User: The target is a DUF3887 domain-containing protein: MKLFRAILYIISLAVATPSLAQATPETLANDVLVAYQKGNVDEFSKLVTASPLLDKTATLKAQIKTNIQTLLDIYGPVEGWELVRAKSASDRYVENSYLIFQNEYATRLKLSFYKRSSGWIIASFKIDDSISELLEEAD

The starting nanobody, numbered sequentially along its chain, is: QLQLVESGGGLVQAGGSMRLSCAASGSIIGALMGWHRQAPGKQRELVAAIMVDGTSYDDSVKGRFTISRDNTKNTVYLQMNSLKVEDTAVYYCARFWVTNDPGDYYWGQGTQVTVSS

All structures and binding effects discussed here are computed predictions rather than measurements.

What does V98L do in the nanobody's CDR3?

Model: V98 has no contacts that can be assigned, because the starting design has no reliable placement on the target. The variant ranks lower and is dropped. Its placement is also uncertain, so contacts cannot explain the cost of the longer side chain.

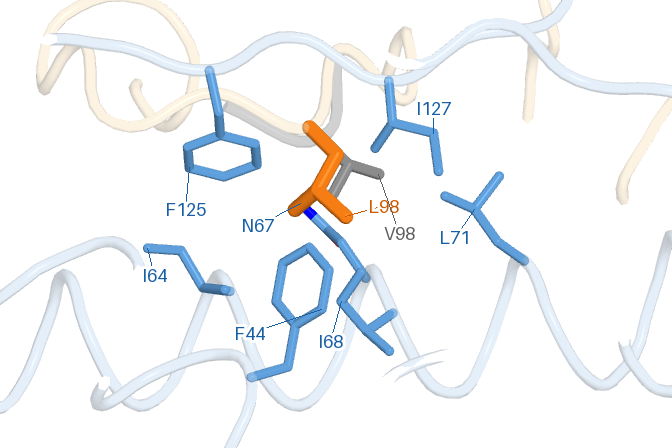
V98L is shown with the old side chain in gray, the new one in orange, and target residues including N67, I68, L71 and F125 in blue. Each close-up shows one of several predicted models, with close polar atoms joined by dashes; the text follows the consensus of the predictions, so the two can differ.

User: What about L32E, in CDR1?

Model: The partners of L32 are likewise unknown in the starting design. Glutamate is predicted to impair binding, so leucine stays. The mutation trades a hydrophobic side chain for a charged one, but no trustworthy pose emerges to show why that matters.

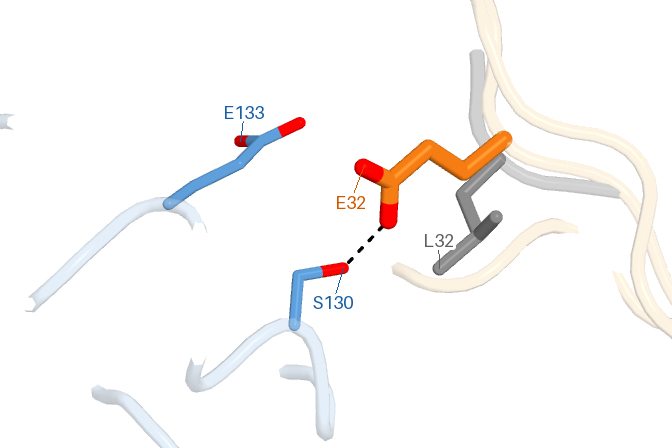
L32E is shown near target S130 and E133, with the old binder laid onto the new pose.

User: How does F96Q+T99F fare?

Model: Neither CDR3 residue has a defined contact beforehand. The pair gives a predicted loss and is set aside. One aromatic ring is removed and another added, the pose remains unresolved, and the two effects cannot be separated.

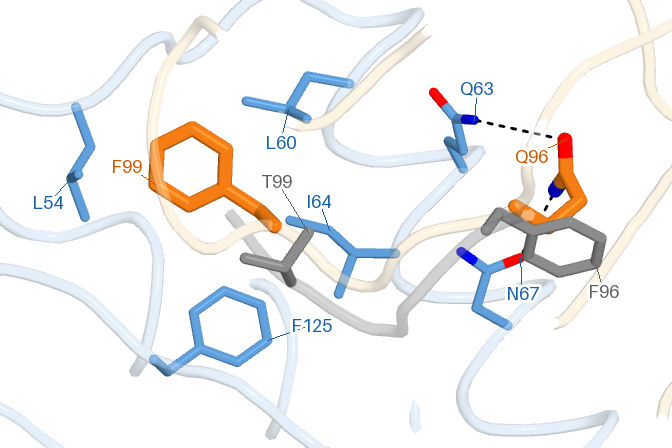
F96Q+T99F is shown with target residues including L60, Q63, N67 and F125.

User: And N100P?

Model: N100, also in CDR3, has no established partner in the starting design. Proline ranks lower and is not kept. It restricts the backbone and removes hydrogen-bonding groups, either of which might matter, but the complex is too uncertain to tell.

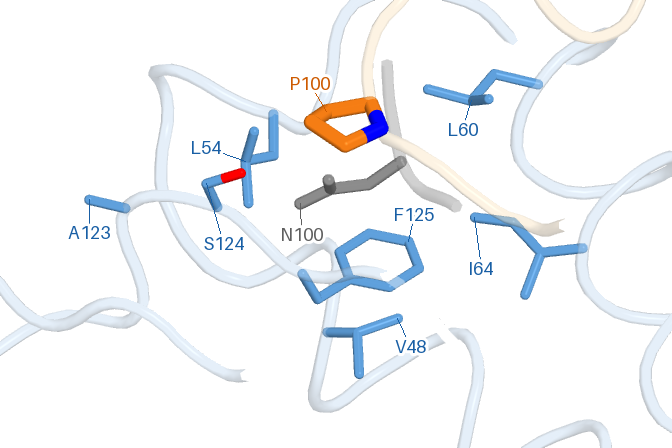
N100P is shown with target residues including V48, A123, S124 and F125.

User: What happens with W97Q+N100F?

Model: Again there are no dependable contacts for the original CDR3 residues. The combination is predicted to impair binding, leaving the starting sequence as the working design. The variant finds no convincing pose, and neither mutation can be blamed individually.

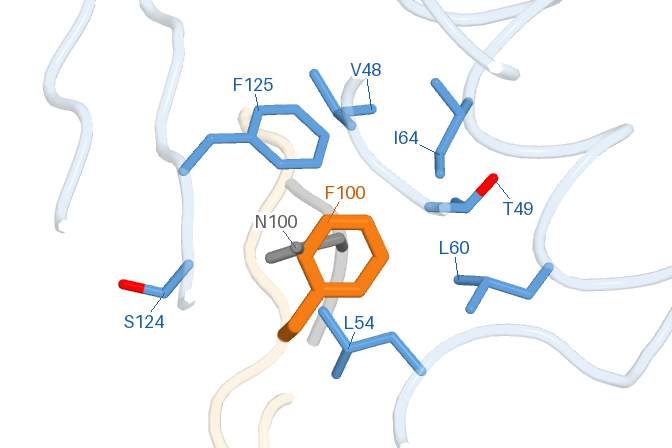
N100F is shown with target residues including V48, L54, S124 and F125.

User: What does G54R do in CDR2?

Model: G54 has no side chain and no assignable contacts. The variant ranks far higher and becomes the working design. The nanobody now has a well-defined pose, in which R54 hydrogen-bonds to the backbone of target D73 and I74, rests against target I74 and E104, and forms a salt bridge with that glutamate. Arginine's long stem and polar tip probably anchor CDR2 where a target helix and loop meet.

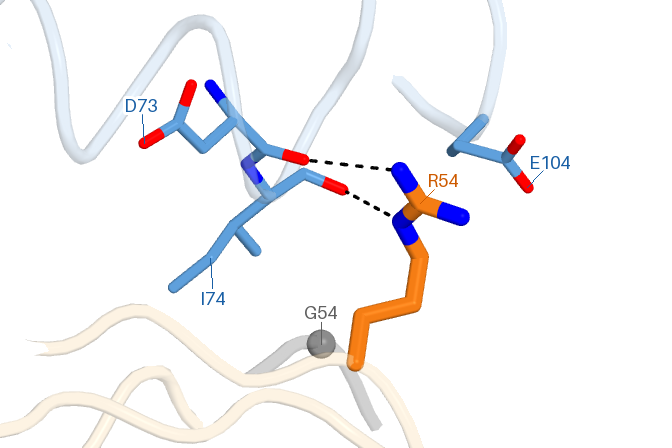
G54R is shown with target D73, I74 and E104.

User: With that in place, what about F96S?

Model: F96 in CDR3 lies against target helix residues N67, T70 and L71. Serine brings a predicted gain and is carried forward. S96 hydrogen-bonds to target N67. Binder L32 moves onto target N67 and T70, giving up I74, Y75 and a backbone hydrogen bond to D129, while binder M51 picks up target D128. Replacing the bulky ring with a small polar group seems to let the nanobody settle differently along the helix.

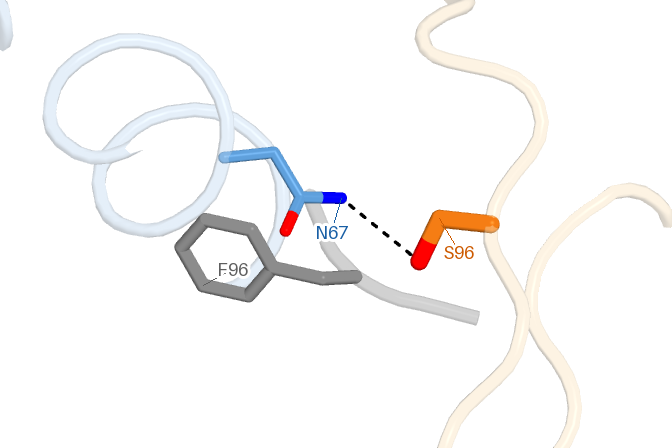
F96S is shown beside target N67, with the old binder laid onto the new pose.

User: How does R54H compare?

Model: In the working design, R54 now touches target I74, Y75 and Y105 and hydrogen-bonds to the backbone of target E104. Histidine ranks lower, so arginine stays. H54 retains only target I74 and Y75, which suggests that it is too short to reach the other partners.

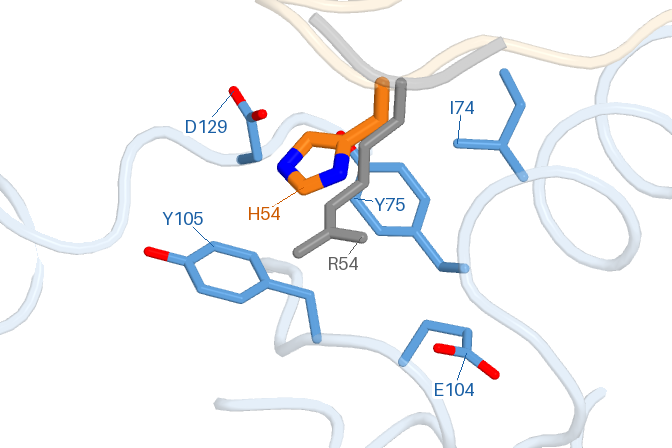
R54H is shown with target I74, Y75, E104, Y105 and D129.

User: What about R54Y+Y105N?

Model: R54 has the contacts just described, and the nanobody's own Y105, in CDR3, leans on target L60 and Q63. The predicted loss is large, and the pair is discarded. The nanobody no longer has a reliable placement. Disturbing two separate contact patches may be the cause, though each mutation's share is unknown.

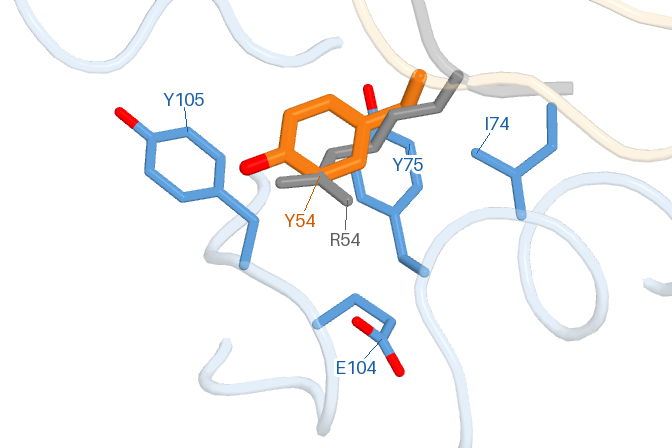
R54Y is shown with target I74, Y75, E104 and Y105.

User: And I50F, in CDR2?

Model: I50 only grazes target I74. Phenylalanine is predicted to impair binding and is not adopted. The ring finds no consistent partner on the target, and binder M51 loses target Y75, although binder V98 gains target I127. The extra bulk may shift CDR2 without contributing a contact of its own.

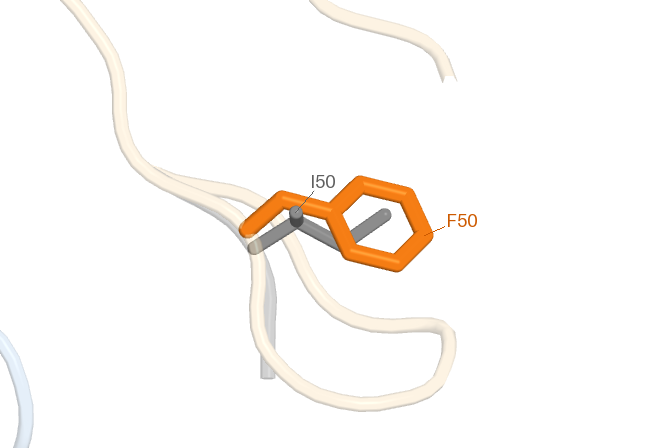
I50F is shown with no target residue close enough to be drawn.

User: What does S56L+W97L do?

Model: S56 in CDR2 touches target D73, while W97 in CDR3 makes no persistent target contact. This variant ranks higher, and both mutations enter the working design. L56 spreads across target T70, D73 and I74, whereas L97 still lacks a steady partner. Elsewhere, binder L32 gains target L71 and binder V98 gains target I68, while binder L46 loses target T70 and binder N100 loses target L54. Broader hydrophobic coverage of the helix is a plausible reason, but neither mutation is tested alone.

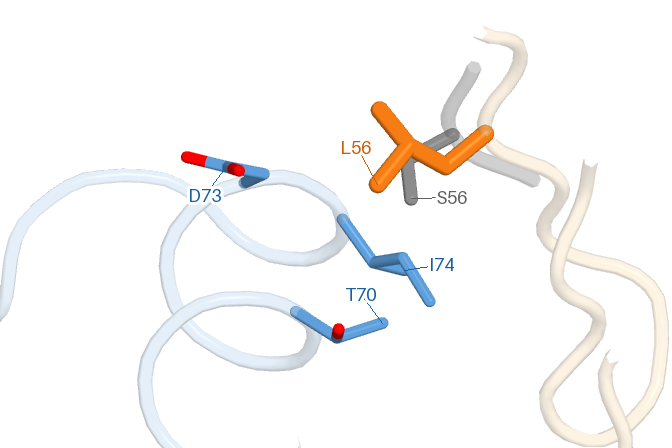
S56L is shown with target T70, D73 and I74.

User: How about S96T?

Model: S96 hydrogen-bonds to target N67. Threonine ranks far lower, so serine is retained. T96 merely brushes that asparagine, and binder L32 loses target N67, T70 and L71. Binder L46 regains target T70, and R54 regains its packing and salt bridge with target E104, without making up the difference. The added methyl group probably interferes with a close fit against the helix.

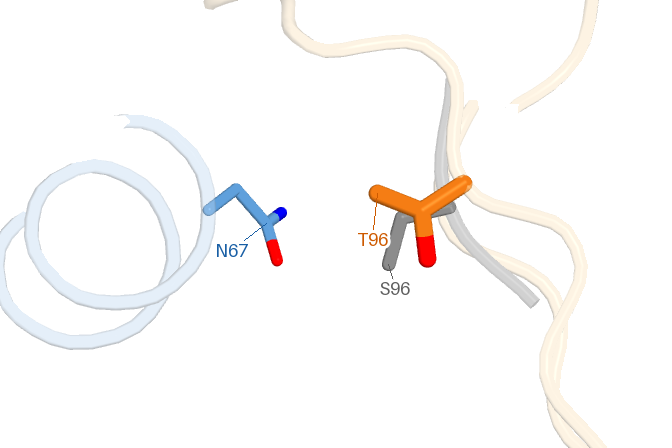
S96T is shown beside target N67.

User: What is the effect of V98A?

Model: V98 nestles among target N67, I68, L71 and F125, with a backbone-to-backbone hydrogen bond to target I127. Alanine causes a large predicted loss and is rejected. The backbone bond survives and binder Y105 gains target N67, but all the packing at position 98 disappears. Valine appears to fill a largely hydrophobic space between helix and strand. Leucine's lower rank in the starting design hints that more bulk is no remedy either.

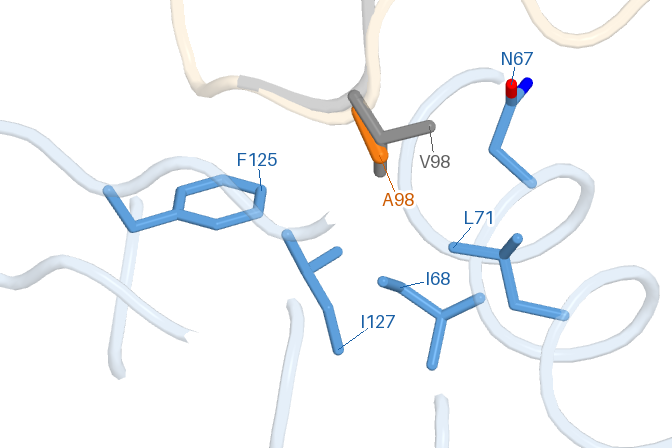
V98A is shown with target N67, I68, L71, F125 and I127.

User: And Y105D in the nanobody?

Model: Binder Y105 sits against target L60 and Q63. Aspartate is predicted to impair binding greatly, so tyrosine remains. D105 keeps target Q63 and hydrogen-bonds to target N67, but loses L60. Binder V98 also loses target I68, while R54 gains a salt bridge to target E104. The new polar contacts apparently cannot replace a ring that covers a hydrophobic part of the helix.

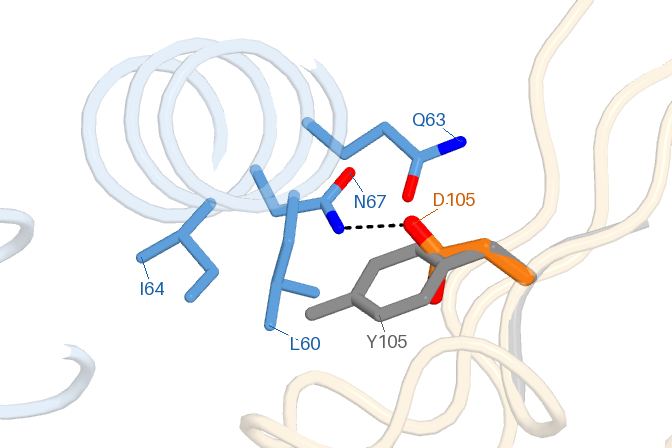
Y105D is shown with target L60, Q63, I64 and N67.

User: What happens with L32F+N100V?

Model: L32 contacts target N67, T70 and L71. N100 hydrogen-bonds to the backbone of target V48, A123 and F125 and lies against S124 and F125. The variant ranks far lower, leaving the working design unchanged, and its pose is no longer dependable. Phenylalanine may crowd the helix, and valine lacks asparagine's hydrogen-bonding amide, but either or both could be responsible.

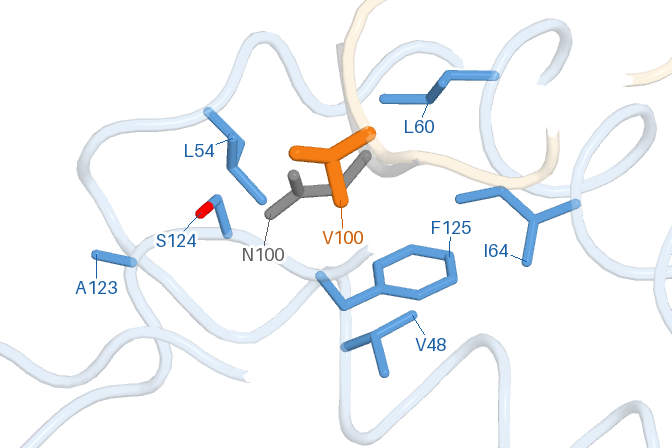
N100V is shown with target residues including V48, A123, S124 and F125.

User: How does L32M+L56D fare?

Model: L32 rests on target N67, T70 and L71, and L56 on target T70, D73 and I74. A large predicted loss rules this pair out. M32 shifts to target L71, I74 and Y75, with its backbone hydrogen-bonding to target D129. D56 loses leucine's packing and puts a negative charge near target D73. Binder V98 and N100 gain target I127 and L54, respectively. Charge repulsion and lost packing are likely contributors, though the methionine's effect cannot be separated from them.

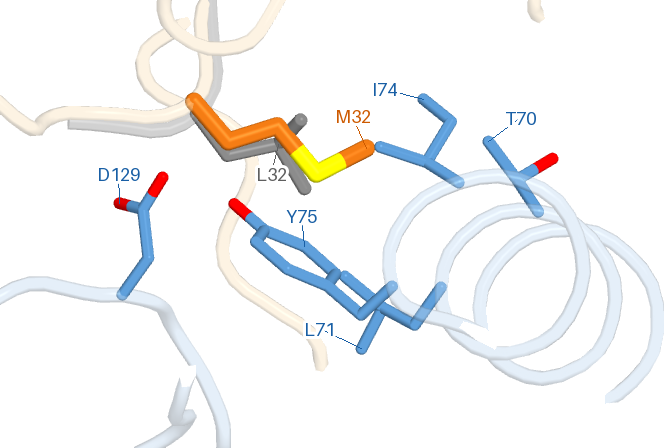
L32M is shown with target T70, L71, I74, Y75 and D129, with the old binder laid onto the new pose.

User: Which design ranks highest overall?

Model: The one carrying G54R+S56L+F96S+W97L, which ranks far higher than the start and has a confidently predicted interface. Its sequence is: QLQLVESGGGLVQAGGSMRLSCAASGSIIGALMGWHRQAPGKQRELVAAIMVDRTLYDDSVKGRFTISRDNTKNTVYLQMNSLKVEDTAVYYCARSLVTNDPGDYYWGQGTQVTVSS

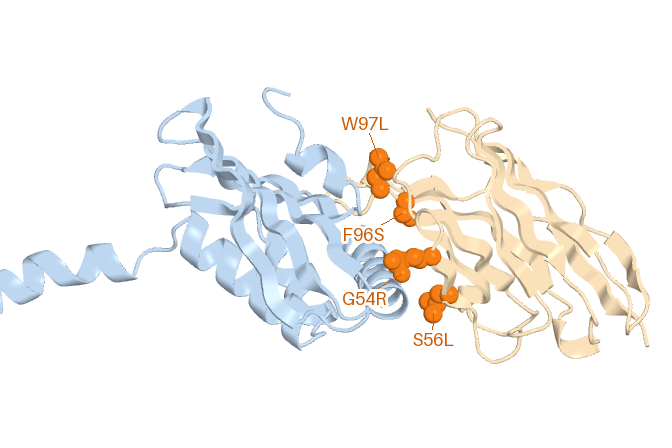
The whole final complex is shown with the target in pale blue, the binder in pale orange, and the side chains that differ from the start as orange spheres.

User: What does this target want from a binder?

Model: The predictions favor close, largely hydrophobic coverage of the target's helical surface from L60 to Y75, together with hydrogen bonds to its neighboring strand from A123 to I127.

In CDR2, they favor arginine at 54, reaching target I74, Y75 and Y105. Its reach may matter more than its salt bridge to target E104, which the best design lacks. Leucines at binder 56 and at 32 in CDR1 cover the helix, though most evidence for them comes from paired mutations. Binder M51 adds contacts with target Y75 and D128, and binder V52 with target D129.

In CDR3, they favor a small serine at 96 to hydrogen-bond with target N67, valine at 98 to fit between helix and strand, asparagine at 100 to bond with the target backbone, and tyrosine at 105 over target L60 and Q63.

Among single mutations, the predictions argue against histidine at 54, phenylalanine at 50, threonine at 96, alanine or leucine at 98, proline at 100, and an acidic residue at 32 or 105. Paired mutations also suggest, with less certainty, avoiding hydrophobic replacements at 100 and a negative charge at 56, beside target D73.